Q: The target is ribosomal RNA large subunit methyltransferase H from Betaproteobacteria.

Target sequence: MARLHVLAVSARLPDWAEAACADYARRMPRGYEVARIAIRNGKRLHAALPKGARLVALDERGKDFTTAQFSALLNIETAFVIGGPDGLDEGIKRQSALLLRVSSLTLPHALAQVVLMEQLYRAATLLTGHPYHRS

Starting antibody Fv, numbered sequentially along each chain: VH: QVQLQESGPGLVKPSQTLSLTCSFSGFSLSDSLVAVGWIRQPSGKGLEWLAHIYHDDVKFYNPSLKSRLTISKDTSKNQVSLKITSVTAADTAVYFCARIETTIRAFDSWGQGTLVTVSS VL: DIQMTQSTSSLSASVGDRVTITCRASQSINNELNWYQQKPGKAVKLLIYWAKLLESGVPSRFSGSGSGTDYTLTISSLQQEDFATYFCQQVLSDSWTFGQGTKLEIK

The two are predicted to dock like this:
């Protein structure tokens, strides 16, 4: 099935953000399971990248997508990468198939991770016909 | 507005080095979200990617031509240069430079092209 | 490396026709494919990126589709200004490659 990965460079999420991300991950429809991986040190990110997965990096200057456009990313194994406060390494960004922006507003790292998980859940419910995506 | 313009010698003799310059405006290679590349088109034929260069001087080359290509930039002058060594008639083409929008990995703005003829 | 094939080198159509141009990759490219339009005397223009997404300012009569190895560019109602050569390009690998082009001639 499609394998989705969220790799986030962060020391630790606040309890509210961890709970929210875990809840969305648990609710992902069959075939759209998400593995979440926290990376404490950005230098370890390269070694943690799943082999063969398409990379999509989150970047505040990235491309805006609609929900429909974002859902099209879920058709193959995809690793979504979120940098820490210092951003992502240039090599990771260059290796990425897309740089994605989740908001035109600046978001703190923890909230950006929650937003990504919500959008993954929304996109997957769109693809499977679950009523959640209608809101 | 983004503009790119190629300049080159027009005519080059076989075995010599072809030097091209791309001058651009409306963006800067200090921006990590753009890059500049070179593409060529022989008469009546398709497009062939040659090389591109990022703000941090990381470079990519077409593997079939890599031993003959050198790309470089001058960020302060808004210029990117390409050299092709040991040219032959097969290098006769229109040469384009173009901006790469790195968020989508596409050539989103192109120059008009400059014809280079390799002839003895 | 990854070869891109546009099996039709030229085709003719009339204003108002629906036109489809095809592009095939030698291996799956995961929708990492762009479409370009080239007109004589004009700069090459990006039309579609990521196989399906219109670049800003491109008319909605253009659309892209496909997956895996097989991709298409469709013009739903051909206009006089659409006379051009169309190229696909893969950007999955570090060695970017174009198709040979399809020249669209308007009767």
């Amino acid at each position: 099935m499609a394998r989705l990965h969220v790799l986030a460079v962060s020391a630790r999420l606040p309890d509210w953000a961890e709970a929210a991300c875990a809840d969305y991950a648990r609710r992902m429809p069959r075939g759209y399971e998400v593995a979440r991986i926290a990376i404490r040190n950005g230098k370890r990110l390269h070694a943690a990248l799943p082999k063969g997965a398409r990379l999509v990096a989150l970047d505040e200057r990235g491309k805006d997508f609609t929900t429909a456009q974002f859902s099209a990313l879920l058709n193959i194994e995809t690793a979504f990468v979120i940098g820490g406060p210092d951003g992502l390494d240039e090599g990771i960004k260059r290796q990425s198939a897309l740089l994605l922006r989740v908001s035109s507003l600046t978001l703190p790292h923890a909230l950006a991770q929650v937003v990504l998980m919500e959008q993954l859940y929304r996109a997957a419910t769109l693809l499977t016909g679950h009523p959640y995506h209608r809101s | 507005q983004v503009q790119l313009q190629e300049s080159g010698p027009g005519l080059v003799k076989p075995s010599q080095t072809l030097s091209l310059t791309c001058s651009f405006s409306g963006f800067s290679l200090s921006d990590s979200l753009v890059a500049v590349g070179w593409i060529r088109q022989p008469s009546g034929k398709g497009l062939e990617w040659l090389a591109h260069i990022y703000h941090d001087d990381v470079k990519f080359y077409n593997p079939s031509l890599k031993s003959r290509l050198t790309i470089s930039k001058d960020t302060s002058k808004n210029q990117v240069s390409l050299k092709i060594t040991s040219v032959t008639a097969a290098d006769t083409a229109v040469y384009f430079c173009a901006r790469i929008e790195t968020t989508i990995r596409a050539f989103d703005s192109w120059g008009q092209g400059t014809l280079v003829t390799v002839s003895s | 490396d990854i070869q891109m094939t546009q099996s039709t080198s030229s085709l003719s159509a009339s204003v108002g026709d629906r036109v489809t141009i095809t592009c095939r990759a030698s291996q799956s490219i995961n929708n990492e494919l762009n479409w370009y339009q080239q007109k004589p005397g004009k700069a090459v223009k990006l039309l579609i990126y990521w196989a399906k997404l219109l670049e800003s300012g491109v008319p909605s009569r253009f659309s892209g589709s496909g997956s895996g190895t097989d991709y298409t560019l469709t013009i739903s109602s051909l206009q006089q200004e659409d006379f051009a050569t169309y190229f696909c390009q893969q950007v999955l690998s570090d060695s970017w490659t174009f198709g040979q082009g399809t020249k669209l001639e308007i009767k």

A: All structures and binding effects discussed here are computed predictions, with no laboratory measurement behind them.

Q: The first mutant is heavy-chain I104D, in CDR-H3, where the isoleucine rests against target K63. What happens?

A: It is predicted to bind more weakly, so the starting antibody remains the working design. The mutant cannot be placed reliably on the target. Aspartate might seem a natural partner for lysine, but lysine also has a long hydrocarbon stem, which may be better served by a nonpolar neighbour.

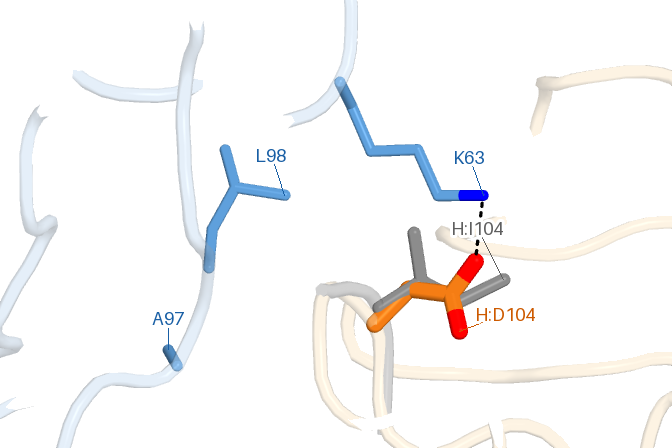
Heavy-chain I104D is shown with the old side chain in gray, the new one in orange, and target K63, A97 and L98 in blue. Throughout, dashed lines are the polar contacts of just the one model drawn; the text goes by what most predictions agree on, which may be fewer bonds.

Q: Heavy-chain L33, in CDR-H1, lies against target R61. What does L33W do?

A: It brings a large predicted loss, and leucine stays. No dependable binding geometry emerges, so the cause is uncertain. Tryptophan's broad, fused rings may be the wrong shape for the space beside R61.

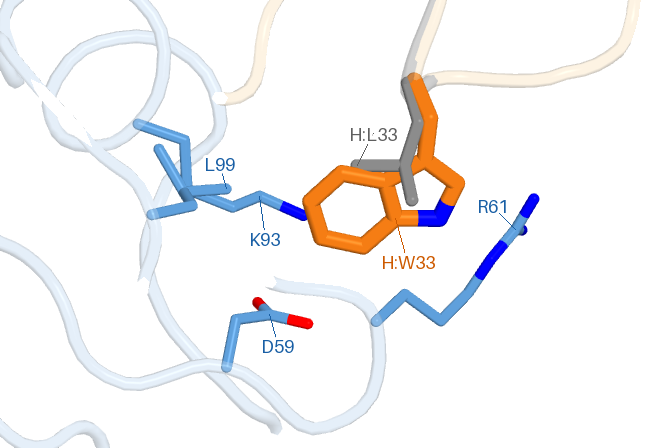
Heavy-chain L33W is shown with target D59, R61, K93 and L99.

Q: What about heavy-chain T102I? This CDR-H3 threonine only grazes target L99.

A: The predicted effect is positive, and T102I enters the working design. The isoleucine brushes target K93 and L99, while heavy-chain H55 loses its contact with target E90. A nonpolar side chain may suit the leucine and the lysine's stem, though such light contacts do not fully explain the gain.

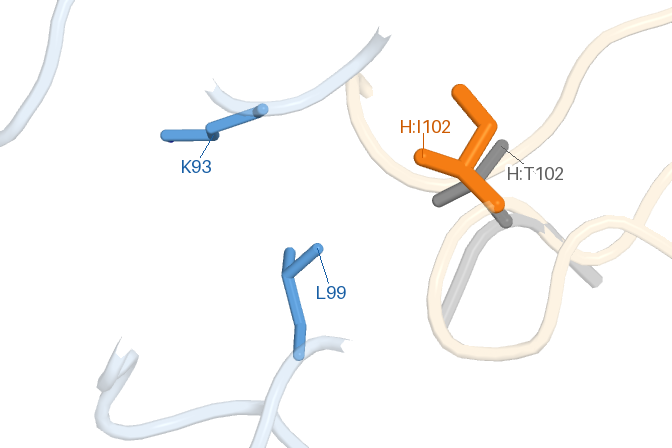
Heavy-chain T102I is shown beside target K93 and L99.

Q: The next mutant combines light-chain N30Q, L53F and L92Y. N30 in CDR-L1 contacts target I76, L53 in CDR-L2 meets target F65 and Q69, and L92 in CDR-L3 has no consistent partner. How does it fare?

A: It is expected to be a stronger binder, and all three substitutions are carried forward. Q30 keeps the I76 contact and adds a hydrogen bond to the backbone of target G52, perhaps through its longer reach. F53 retains F65 and Q69 and extends to target A72 and L73, a largely nonpolar patch that plausibly suits an aromatic ring. Y92 makes no lasting contact in this mutant. Because the three arrive together, none can be credited individually.

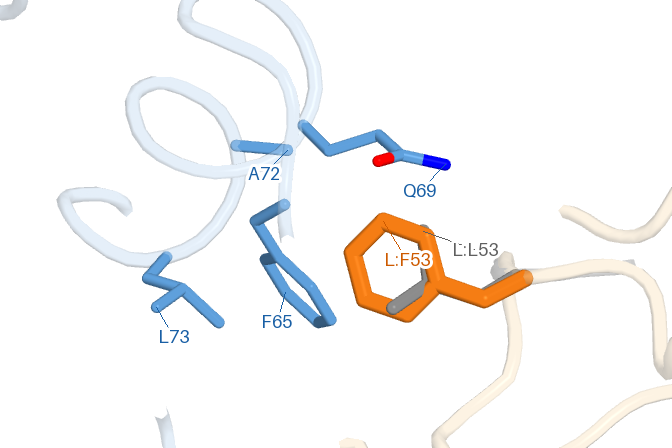
Light-chain L53F is shown with target F65, Q69, A72 and L73.

Q: Another combination is heavy-chain L33K, Y54F and D56G. L33 touches target R61, while in CDR-H2, Y54 leans on target R94 and D56 forms a salt bridge with it. What is the result?

A: This mutant is predicted to bind much more weakly and is set aside. Its position on the target is unresolved. Chemically, K33 would put a positive charge near R61, F54 lacks tyrosine's hydroxyl, and G56 cannot form the salt bridge. Any of these could contribute.

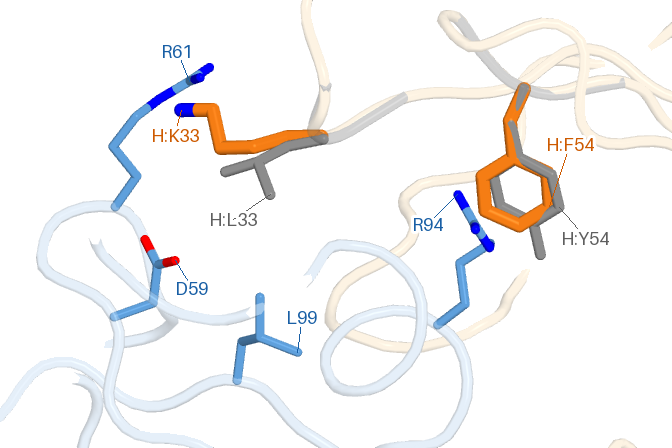
Heavy-chain L33K and Y54F are overlaid on the earlier design's pose, with target D59, R61, R94 and L99.

Q: Suppose heavy-chain Y54D is made alone, swapping the ring against target R94 for an acid?

A: The predicted effect is strongly negative, so tyrosine is retained. The modelled complex is too uncertain to give new contacts. An aromatic ring offers arginine a broad surface to lie on, and a short carboxylate probably cannot replace that, despite its opposite charge.

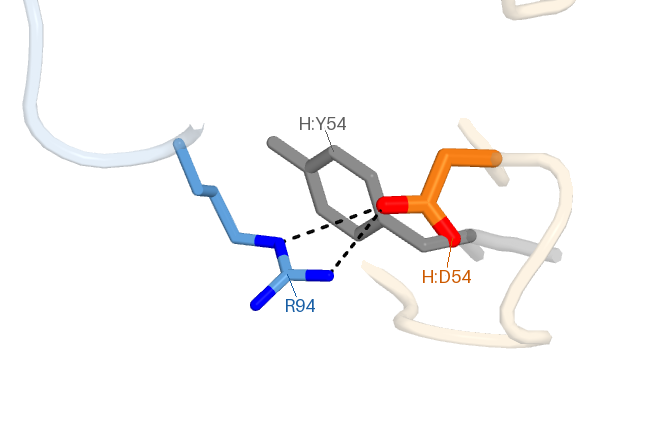
Heavy-chain Y54D is shown next to target R94.

Q: And heavy-chain L33D, which puts an acid where leucine meets target R61?

A: The mutant is expected to be a far weaker binder and is dropped. It has no trustworthy placement either. Aspartate may supply too little nonpolar surface, and its charge may be unwelcome near target D59.

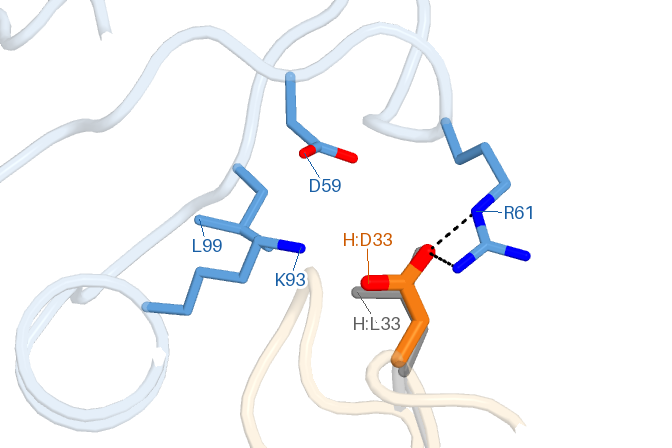
Heavy-chain L33D is shown among target D59, R61, K93 and L99.

Q: Heavy-chain D56T replaces the aspartate paired with target R94 by a small, neutral, polar residue. What follows?

A: A large predicted loss follows, and the working design keeps D56. Threonine's contacts cannot be assigned with confidence. Losing the salt bridge is the likely cause, although threonine's branched shape could also matter.

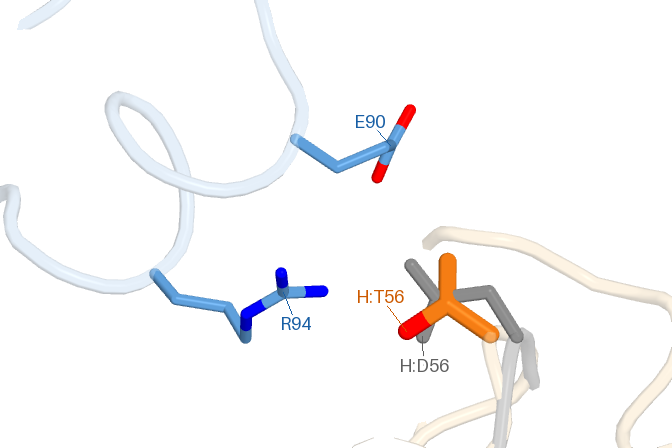
Heavy-chain D56T is overlaid on the earlier design's pose, with target E90 and R94.

Q: Light-chain K52, in CDR-L2, makes glancing contact with target A72 and N75. How does K52I compare?

A: It is predicted to bind more tightly, and the working design takes it up. The isoleucine merely skims A72, so the contacts offer little explanation. Possibly an uncharged, nonpolar residue sits more comfortably beside this target helix.

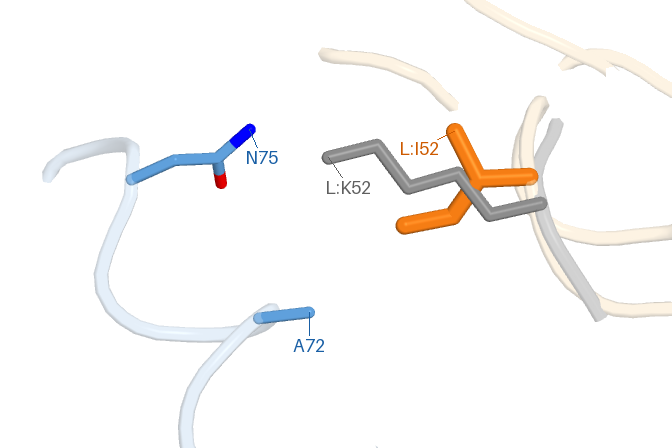
Light-chain K52I is shown with target A72 and N75.

Q: What if heavy-chain L33, still against target R61, undergoes the substitution L33Y?

A: Predicted binding is about the same, so leucine stays. The tyrosine hydrogen-bonds to target D59 and K93 and lies against D59, R61 and L99. Elsewhere, light-chain N31 gains a contact with target I76. The new bonds may only repay the cost of stripping water from the polar groups. Since tyrosine is tolerated where tryptophan and aspartate are not, this site seems to need nonpolar bulk of a suitable shape.

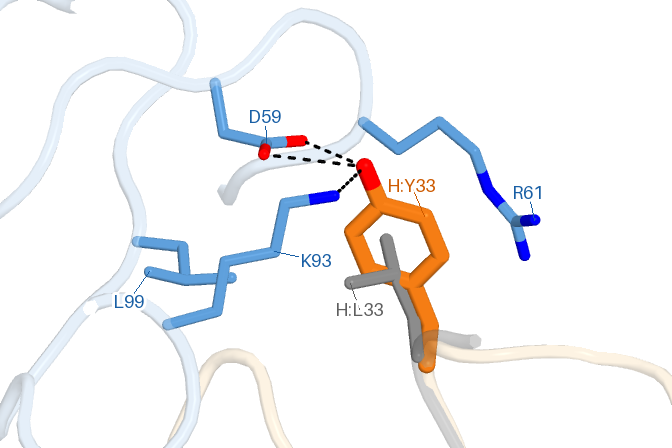
Heavy-chain L33Y is shown with target D59, R61, K93 and L99.

Q: Heavy-chain D56N turns the salt-bridge partner of target R94 into an amide of nearly the same shape. What is its effect?

A: The predicted effect is strongly negative, and the substitution is rejected. Asparagine has only faint contact with target E90 and R94, and the salt bridge is gone. Together with D56T, this suggests that the negative charge itself is what matters here.

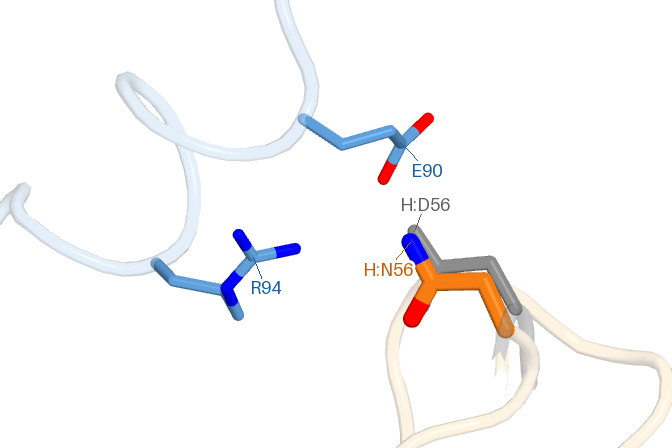
Heavy-chain D56N is shown beside target E90 and R94.

Q: Light-chain E32, in CDR-L1, sits against target A97. E32D keeps the charge and shortens the side chain. What does that do?

A: It gives a predicted gain and joins the working design. In place of the A97 contact, the aspartate nestles against target R54 and forms a salt bridge with it. The shorter side chain probably holds the carboxylate in a better position to meet the arginine.

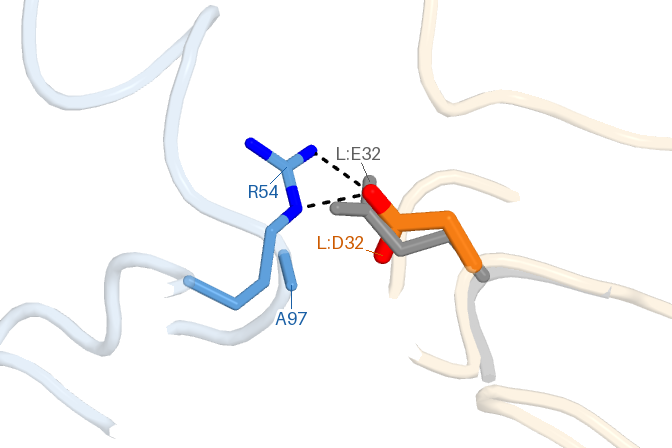
Light-chain E32D is shown with target R54 and A97.

Q: Light-chain Y49 is a framework residue touching target L98. What comes of removing its hydroxyl with Y49F?

A: The predicted effect is neutral, and tyrosine remains. Phenylalanine keeps the L98 contact and also meets target K63. The ring, which both residues share, seems to be the useful part.

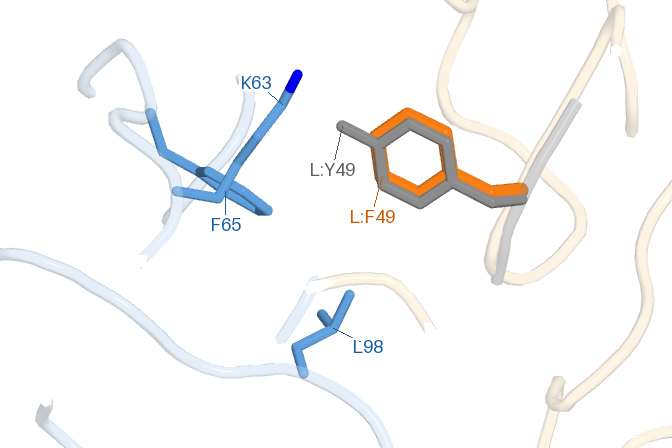
Light-chain Y49F is shown with target K63, F65 and L98.

Q: Heavy-chain V58, in CDR-H2, contacts target R94. How does V58Y turn out?

A: It is expected to bind about as well as the working design, which keeps valine. Tyrosine also rests on R94, while heavy-chain D56 now lies close to the similarly charged target E90. That repulsion might offset a benefit from the ring, or the extra bulk may simply add nothing.

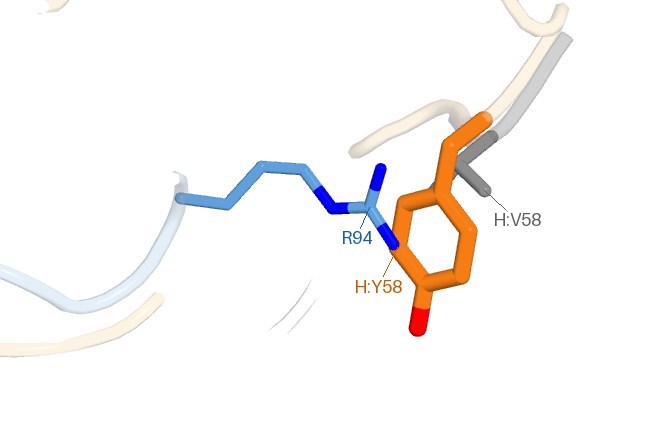
Heavy-chain V58Y is shown next to target R94.

Q: Which design is best overall?

A: It is the working design carrying heavy-chain T102I and light-chain N30Q, E32D, K52I, L53F and L92Y. It is predicted to bind much more tightly than the starting antibody, and its interface is modelled with confidence.

Final sequences: VH: QVQLQESGPGLVKPSQTLSLTCSFSGFSLSDSLVAVGWIRQPSGKGLEWLAHIYHDDVKFYNPSLKSRLTISKDTSKNQVSLKITSVTAADTAVYFCARIEITIRAFDSWGQGTLVTVSS VL: DIQMTQSTSSLSASVGDRVTITCRASQSIQNDLNWYQQKPGKAVKLLIYWAIFLESGVPSRFSGSGSGTDYTLTISSLQQEDFATYFCQQVYSDSWTFGQGTKLEIK

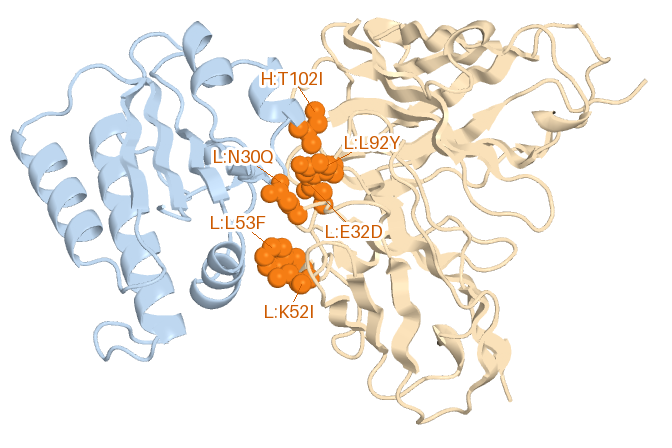
The whole final complex is shown with the target in pale blue, the binder in pale orange, and side chains that differ from the start as orange spheres.

Q: What does this target want from a binder?

A: The predictions favor meeting three target arginines with both a well-placed acid and close packing. Target R94 pairs with heavy-chain D56 and is flanked by heavy-chain Y54 and V58. Target R61 pairs with heavy-chain D31 and rests on heavy-chain L33. Target R54 pairs with light-chain D32, where aspartate is preferred to glutamate, and in the final model it also touches light-chain Q30 and Y92.

The target's nonpolar surface is covered by light-chain aromatics: Y49 on target L98, W50 on target L73, I76 and L98, and F53 on target F65, Q69, A72 and L73. Hydrogen bonds reach the target's backbone at L99 from the backbone of heavy-chain T103, at R94 from heavy-chain R105, and at G52 from light-chain Q30. At the margins, isoleucine is favored at heavy-chain 102 and light-chain 52.

The predictions argue against neutralizing heavy-chain D56, putting tryptophan at heavy-chain 33, or replacing heavy-chain L33, Y54 or I104 with aspartate, even though each faces a positive charge. Tyrosine at heavy-chain 33 or 58 and phenylalanine at light-chain 49 are tolerated, but bring no predicted gain.